# Fitting an antibody to a charged, loop-rich surface

The target, a bacterial cysteine-rich small domain-containing protein, poses an awkward chemical problem. The site is mostly loops, mixing charged side chains and exposed backbone with a few nonpolar residues, so an antibody must compensate for the water it strips from polar groups. All structures and binding effects here are computed rather than measured.

Target: MSENYKFVQNTKCEYFPCHKVKNKDKFNCLFCFCPLYMLKDKCGGNFKYKNGIKDCSDCTIPHSENGYDYIMSKMDEVIKKGSERD

Starting antibody Fv: VH: EVQLVESGGGLVQPGGSLRLSCAASGFSISNYHMHWVRQAPGKGLEWVARINPKKDYIRYADSVKGRFTISADTSKNTAYLQMNSLRAEDTAVYYCARMPSHYKDDDDDEDYWGQGTLVTVSS VL: DIQMTQSPSSLSASVGDRVTITCRASQDFKYGLDDDLAWYQQKPGKAPKLLIYWADDLQSGVPSRFSGSGSGTDFTLTISSLQPEDFATYYCQQEFNGLFTFGQGTKVEIK

Here is the predicted structure of the unmutated complex.
């Protein structure tokens, strides 16, 4: 069985690839809007704070070939965070 | 010609403080990732910290987090490493380096190193 | 838990020998973009010098006898015909989430 659900490229994106890469064929766009953003400092990614706002523009985990597996390993935490009622 | 010159090393007692400087010439440090890498006598390389002033990007190795502070003064084209609560295991030659980076808007495939400055933490 | 393990820790070789050094990265590094692994050479009393980046890209000015290979967590530096100036310590290095990790080094000595 294929694993096509783990990977997609938006090759018509004006910024593709939005990071300098050696092999464009491995550049993943599936989680360009990364769900781990809401985990704040515990996302395990490469972030910084700019004027109090979490800036993930240098993070490459969602774009890595294996990024799906990493992000999905933390999705239980994302779902818990998102299920918290106001 | 790119040049990095470290200074500020010396002998200090445990628990003491020391500030290292890395004076850069031939490029503006504001646009690059500057690093400190240390090497204990007879041992391997250990990365310590990095800074990119333009991106407000700073990272530390776990072994120094909370004790060391990296900073830059772009008007003097100089990076600094403030070392507090020094321990015997911090004894090393400290190198300043500009190292490759390929993040968004980075385009740096070059490495440049100073000759190092010795820090000795001893009673 | 970020670790880089080199093998061997040291080796002795003669001029003209083919030399192979391996580097095994922590599984956490496999979630990086591309194979972002570098090899550095360091001679006694000198600062390190970049040889190879992105696992197999030769830095400008580095002799073609140096080559890199590997992917994922297993990487190799090869010197196809060892020269007198190649007796040095070699380090692999990987970056993940802005953190740099060096291997423990491999000392290449004259036999």
């Amino acid at each position: 069985m294929s694993e096509n659900y783990k990977f997609v490229q938006n090759t018509k994106c004006e910024y593709f690839p939005c990071h300098k890469v050696k092999n464009k064929d491995k550049f993943n766009c599936l989680f360009c809007f990364c769900p781990l953003y809401m985990l704040k400092d515990k996302c395990g990614g490469n972030f910084k704070y700019k004027n109090g706002i979490k800036d993930c523009s240098d993070c490459t985990i969602p774009h890595s070939e294996n990024g799906y597996d990493y992000i999905m390993s933390k999705m239980d935490e994302v779902i818990k965070k998102g299920s918290e009622r106001d | 010609e790119v040049q990095l010159v470290e200074s500020g090393g010396g002998l200090v007692q445990p628990g003491g403080s020391l500030r290292l400087s890395c004076a850069a010439s031939g490029f503006s440090i504001s646009n690059y990732h500057m690093h400190w890498v240390r090497q204990a006598p007879g041992k391997g390389l250990e990365w310590v910290a990095r800074i990119n002033p333009k991106k407000d990007y700073i990272r530390y190795a776990d072994s120094v987090k909370g004790r060391f502070t990296i900073s830059a003064d772009t008007s003097k084209n100089t990076a600094y490493l403030q070392m507090n609560s020094l321990r015997a295991e911090d004894t090393a030659v400290y190198y300043c380096a500009r190292m490759p980076s390929h993040y968004k808007d980075d385009d740096d495939d070059e490495d440049y190193w100073g000759q190092g400055t010795l820090v000795t933490v001893s009673s | 838990d970020i670790q880089m393990t080199q093998s061997p820790s040291s080796l002795s070789a003669s001029v003209g020998d083919r030399v192979t050094i391996t580097c095994r990265a922590s599984q956490d590094f496999k979630y990086g973009l591309d194979d972002d692994l570098a090899w550095y050479q360091q001679k006694p009393g000198k600062a390190p010098k970049l040889l190879i980046y992105w696992a197999d890209d030769l830095q400008s000015g580095v002799p073609s006898r140096f080559s890199g290979s590997g992917s994922g967590t297993d990487f190799t530096l090869t010197i196809s015909s060892l020269q007198p100036e190649d007796f040095a310590t070699y380090y692999c290095q990987q970056e993940f989430n802005g953190l740099f990790t060096f291997g423990q080094g491999t000392k290449v000595e004259i036999k």

Numbering is sequential along each chain.

## 1. Heavy-chain Lys104Pro, light-chain Lys30Thr/Leu33Tyr

This design is predicted to bind more weakly than the starting antibody, which remains the parent sequence. Light-chain Leu33 normally nestles against target Val21, Phe27, Thr60 and His63. Tyrosine may be too bulky there, but no reliable complex emerges, and the other replacements could be responsible.

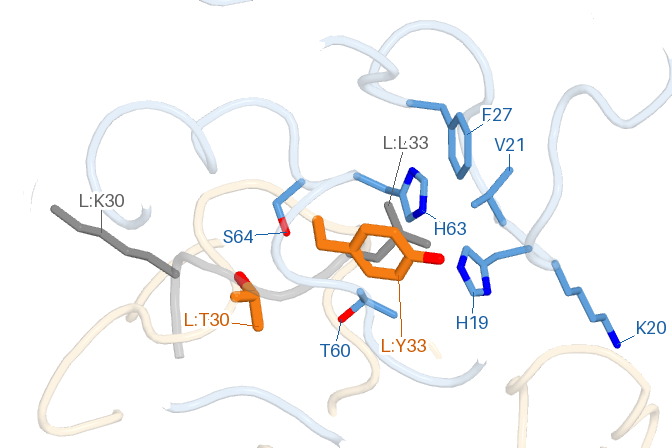
Light-chain Lys30Thr/Leu33Tyr (old side chains gray, new orange) is shown with target Val21, Phe27, Thr60 and His63 (blue). In every panel, a dashed line is a polar contact in that particular model; the text counts only contacts that most of the models share.

## 2. Heavy-chain Tyr57Ser, light-chain Asp35Trp

Predicted binding is greatly reduced, and the antibody's placement is uncertain. Heavy-chain Tyr57 lies against target Asn46 and hydrogen-bonds to it, which serine is probably too short to do. Light-chain Asp35 has no consistent target contact, though tryptophan could distort its loop.

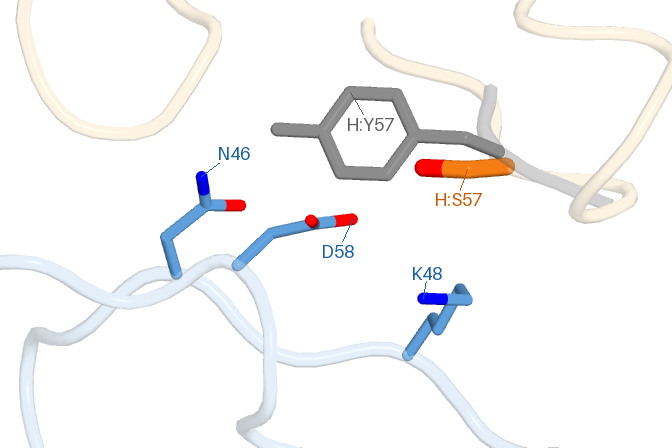
Heavy-chain Tyr57Ser is overlaid on the parent pose near target Asn46, Lys48 and Asp58.

## 3. Heavy-chain Lys55Arg, light-chain Phe29Ile

The pair is superior by the score, and both replacements enter the parent sequence. Heavy-chain Arg55 keeps the salt bridge to target Asp58 and adds a hydrogen bond from its backbone to target Lys48. Elsewhere, heavy-chain Lys104 engages target Pro17, while heavy-chain Tyr103 loses its bond to target Asn46. Light-chain position 29 makes no lasting contact either way, so any contribution is presumably indirect.

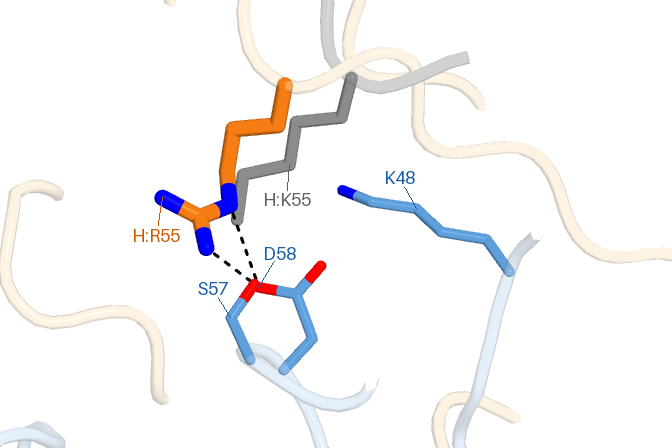
Heavy-chain Lys55Arg is shown with target Lys48, Ser57 and Asp58.

## 4. Heavy-chain Asp106Lys, light-chain Asp57Tyr

Here predicted binding is reduced. Light-chain position 57 trades its salt bridge with target Lys22 for simple packing, and heavy-chain position 106 loses its backbone hydrogen bond to target Lys20. Removing acids beside these lysines, while adding a positive charge, probably spoils the electrostatic match.

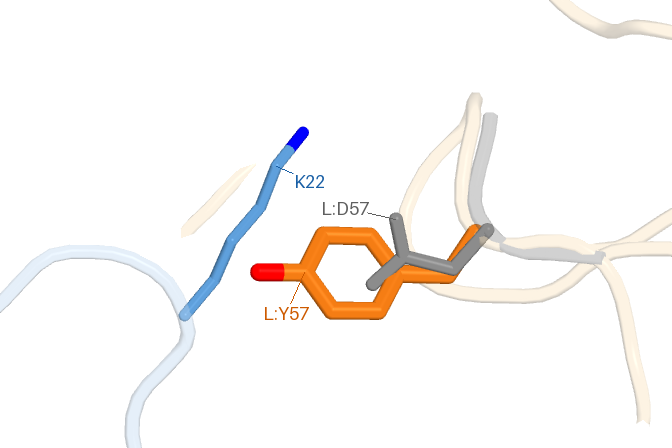
Light-chain Asp57Tyr appears beside target Lys22.

## 5. Heavy-chain Arg55Gln/Tyr57Leu/Tyr103His

This design is far inferior by the score and yields no dependable structure. It removes the charge that pairs with target Asp58 and the tyrosine that bonds to target Asn46. Either loss could matter, whereas heavy-chain Tyr103 only grazes target Lys20.

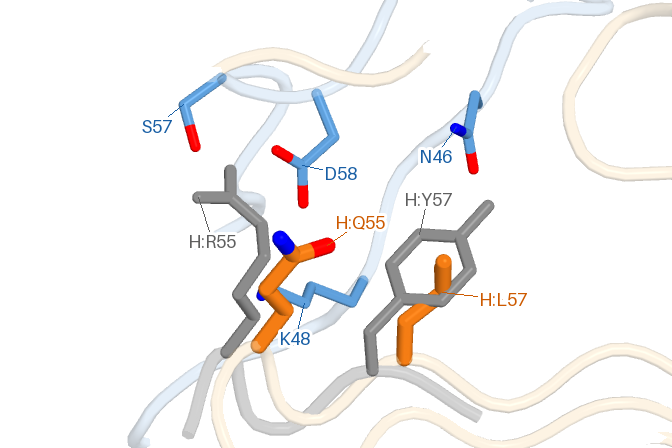
Heavy-chain Arg55Gln/Tyr57Leu is drawn with target Asn46, Lys48 and Asp58.

## 6. Heavy-chain Arg55Gln, light-chain Tyr31Leu

The antibody is predicted to bind more weakly. Light-chain Leu31 preserves tyrosine's contacts with target Ser64, Asn66 and Tyr70, but heavy-chain Gln55 gives up the bonds to target Lys48 and Asp58. That suggests the missing charge matters, although hydrogen bonds to target Lys20 and Asn66 also disappear elsewhere.

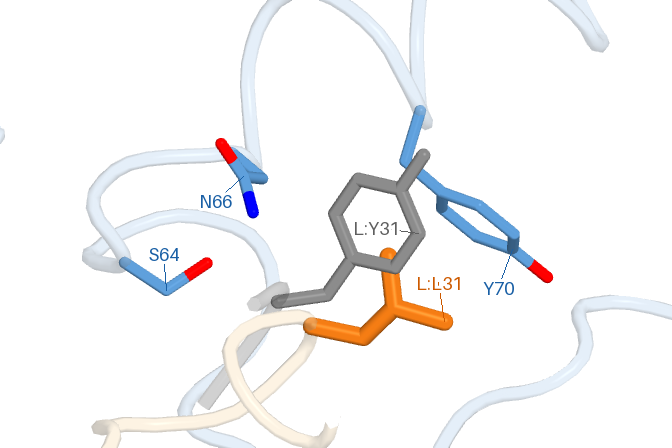
Light-chain Tyr31Leu appears with target Ser64, Asn66 and Tyr70.

## 7. Heavy-chain Arg59Pro, light-chain Asn97Val

Predicted binding is sharply reduced, with no trustworthy pose. In the parent sequence, heavy-chain Arg59 hydrogen-bonds to target Asn46 and the Phe47 backbone, and light-chain Asn97 to the target backbone at Gly44 and Asn46. Neither new side chain can form such bonds.

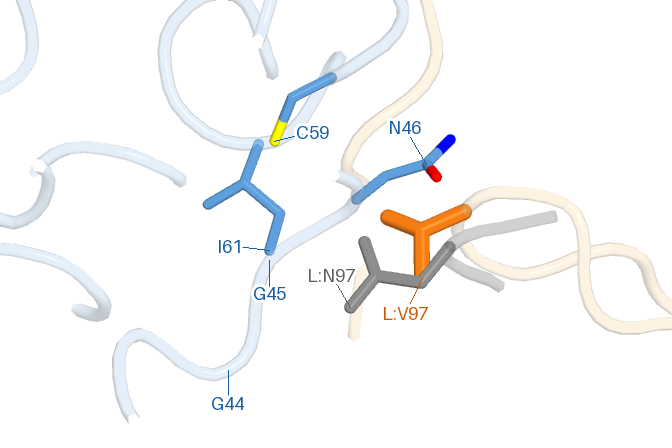
Light-chain Asn97Val is overlaid on the parent pose near target Gly44, Gly45 and Asn46.

## 8. Heavy-chain Arg55Asp, light-chain Lys30Leu/Asn97Arg

By the score, this combination is far inferior. Its geometry is unresolved, but heavy-chain Asp55 would plausibly repel target Asp58, and light-chain Arg97 may be too long for asparagine's place against target Gly45 and Asn46.

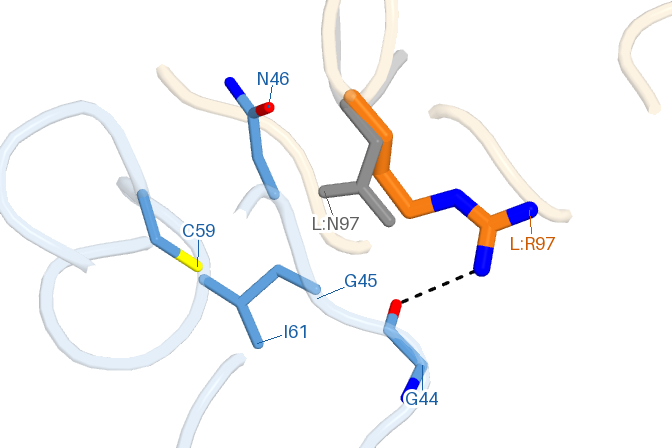
Light-chain Asn97Arg is shown with target Gly44, Gly45 and Asn46.

## 9. Heavy-chain Asp106Asn, light-chain Leu33Val/Gly98Ala

Much weaker binding is predicted, and no convincing complex forms. Light-chain Val33 may underfill leucine's niche around target Val21 and Phe27. Lost charge near target Lys20 or an added methyl near target Asn46 could also contribute.

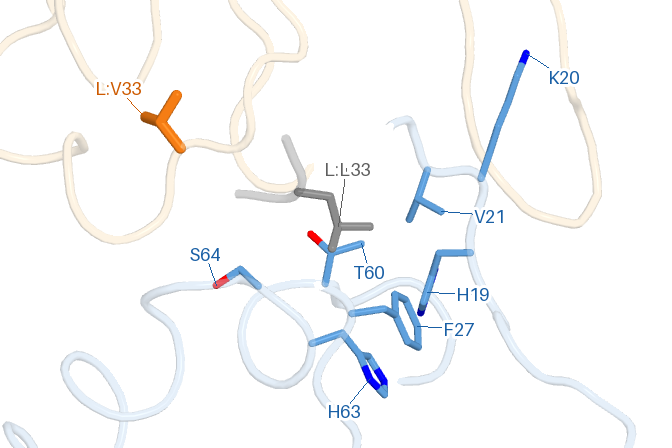
Light-chain Leu33Val is overlaid on the parent pose among target Val21, Phe27, Thr60 and His63.

## 10. Heavy-chain Asn52Arg/Ile58Glu, light-chain Leu37Val

This design is predicted to bind much more tightly and becomes the parent sequence. None of the original residues consistently touches the target. Now heavy-chain Arg52 forms a salt bridge with target Asp58 and hydrogen-bonds to target Ser57, while heavy-chain Glu58 pairs with target Lys48. Light-chain Val37 stays out of contact.

The neighbours rearrange too. Heavy-chain His33 and Arg50 engage target Asp58, and heavy-chain Arg55 switches to target Asp55, although hydrogen bonds to the target's Asn46 side chain and Phe47 backbone are lost from heavy-chain Tyr57 and Arg59, respectively. The wider network of complementary charges probably explains the gain, but no replacement is tested alone.

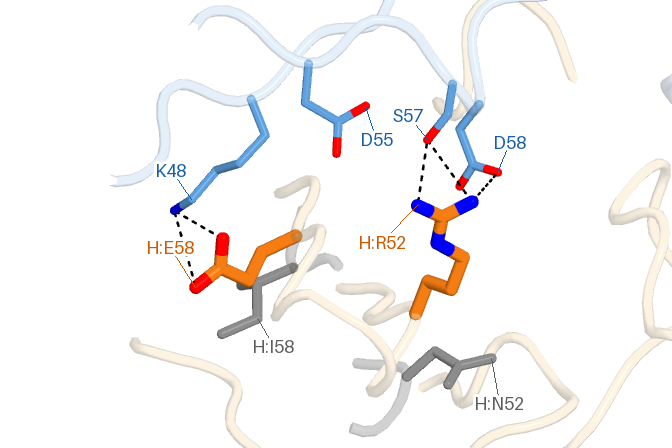
Heavy-chain Asn52Arg/Ile58Glu is drawn with target Lys48, Asp55, Ser57 and Asp58.

## 11. Heavy-chain His33Thr/Tyr103Pro, light-chain Asp34Asn

Against the new parent sequence, predicted binding is greatly reduced. Heavy-chain Thr33 lacks histidine's bond to target Asp58, and light-chain Asn34 exchanges bonds with target Asn23 for one to the target Lys20 backbone. Heavy-chain Pro103 gains packing against target His19, Lys20 and Thr60, apparently without making up the difference.

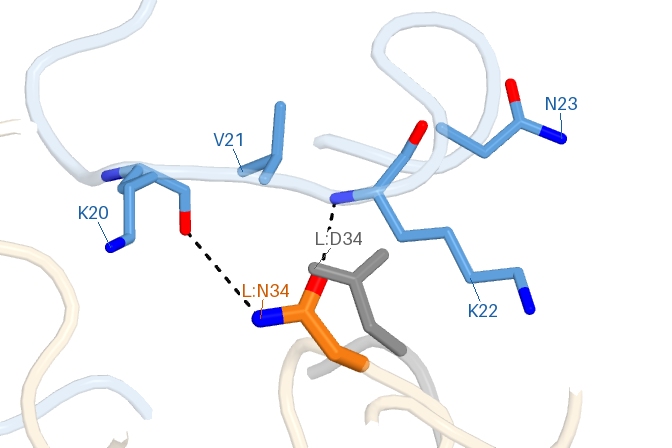
Light-chain Asp34Asn appears beside target Lys20, Val21, Lys22 and Asn23.

## 12. Heavy-chain Glu58Ser/Ser101Ile

The result is far inferior by the score and cannot be positioned reliably. Serine cannot reproduce the salt bridge from heavy-chain Glu58 to target Lys48. Isoleucine may also crowd the spot where heavy-chain Ser101 brushes target Lys20.

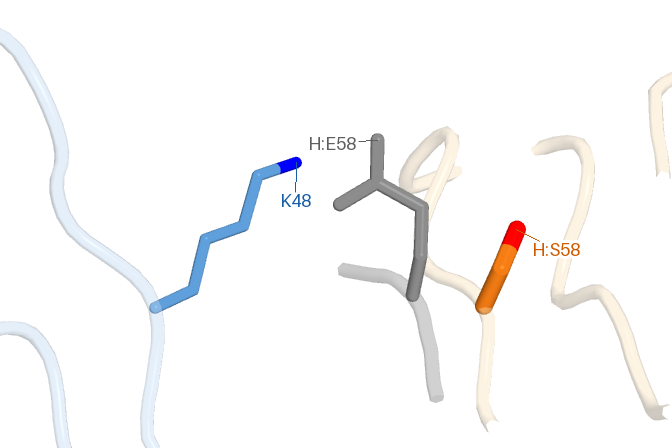
Heavy-chain Glu58Ser is shown with target Lys48.

## 13. Heavy-chain Asp106Trp, light-chain Asp57Glu

This pair is predicted to bind far more weakly. The new residues still rest against target Lys20 and Lys22, respectively, but both salt bridges vanish. Since glutamate retains the charge, the bridge at light-chain position 57 seems to depend on side-chain length too.

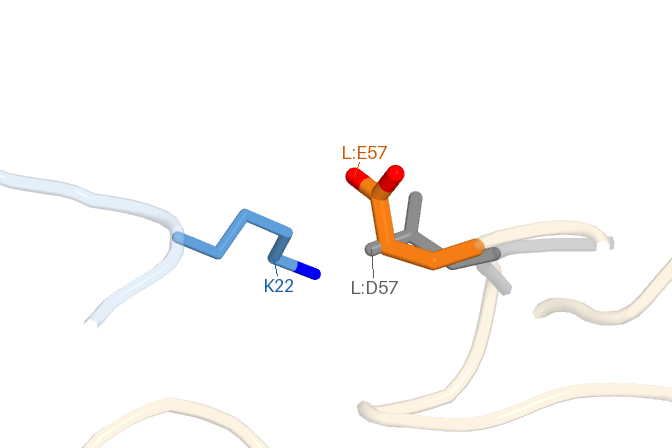
Light-chain Asp57Glu is drawn beside target Lys22.

## 14. Heavy-chain Arg55Gln/Tyr57Arg, light-chain Asp56Tyr

These replacements greatly reduce predicted binding. Heavy-chain Gln55 loses the salt bridge to target Asp55, and light-chain Tyr56 the one to target Lys22. Heavy-chain Arg57 pairs with target Asp55 and Asp58 but lacks tyrosine's packing against target Asn46 and Phe47. Heavy-chain His33, Arg50 and Arg52 also lose bonds, suggesting that the new arginine competes with them.

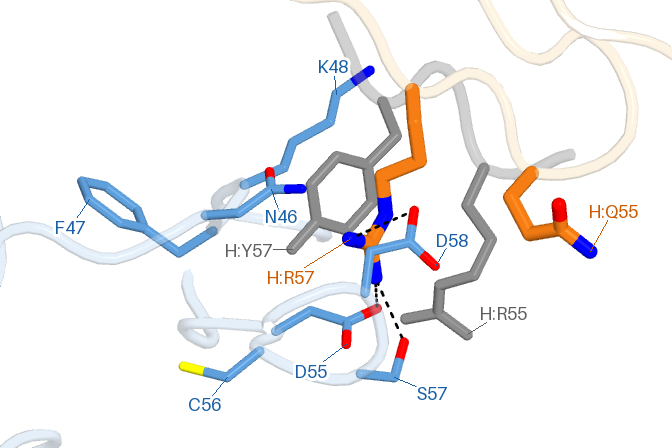
Heavy-chain Arg55Gln/Tyr57Arg appears with target Asn46, Lys48, Asp55 and Asp58.

## 15. Heavy-chain Asp106Glu, light-chain Lys30Ile/Asp34Asn

The score rates this design far inferior. Heavy-chain Glu106 reaches target Lys20 through a backbone hydrogen bond instead of a salt bridge, and light-chain Asn34 again lets go of target Asn23. Light-chain Ile30 keeps its backbone bond to target Asn66. Heavy-chain bonds to target Ser57 and Asp58 also disappear, which the local contacts do not explain.

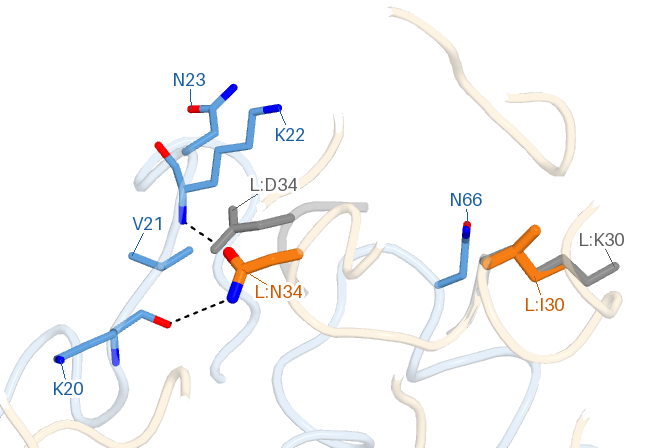
Light-chain Lys30Ile/Asp34Asn is shown with target Lys20, Lys22, Asn23 and Asn66.

## What the predictions favor

Design 10 is the best overall, with predicted binding much improved over the start and a confidently modelled interface. It carries heavy-chain Asn52Arg/Lys55Arg/Ile58Glu and light-chain Phe29Ile/Leu37Val.

Final sequence: VH: EVQLVESGGGLVQPGGSLRLSCAASGFSISNYHMHWVRQAPGKGLEWVARIRPKRDYERYADSVKGRFTISADTSKNTAYLQMNSLRAEDTAVYYCARMPSHYKDDDDDEDYWGQGTLVTVSS VL: DIQMTQSPSSLSASVGDRVTITCRASQDIKYGLDDDVAWYQQKPGKAPKLLIYWADDLQSGVPSRFSGSGSGTDFTLTISSLQPEDFATYYCQQEFNGLFTFGQGTKVEIK

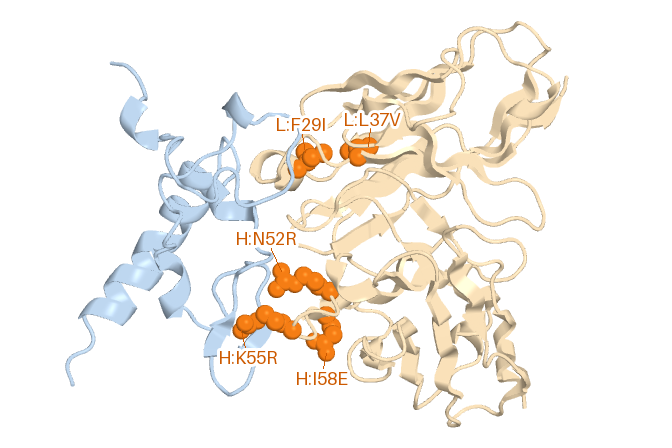
The final complex shows the target in pale blue and the antibody in pale orange, with changed side chains as orange spheres.

The predictions favor matching charge patch by patch. Target Asp55 and Asp58 take arginines at heavy-chain positions 50, 52 and 55, supported by heavy-chain His33. The target's lysines take acids: heavy-chain Glu58 for Lys48, heavy-chain Asp56 for Lys50, heavy-chain Asp106 and Asp109 for Lys20, and light-chain Asp56 and Asp57 for Lys22.

Between these patches, the models favor a medium-sized hydrophobe at light-chain Leu33, a hydrogen-bonding aromatic at heavy-chain Tyr57, and short polar side chains at light-chain Asp34 and Asn97 to meet exposed target backbone. Because replacements come in groups, individual preferences remain inferences. Together they argue against removing or reversing paired charges, resizing that leucine, or assuming that glutamate can stand in for a well-placed aspartate.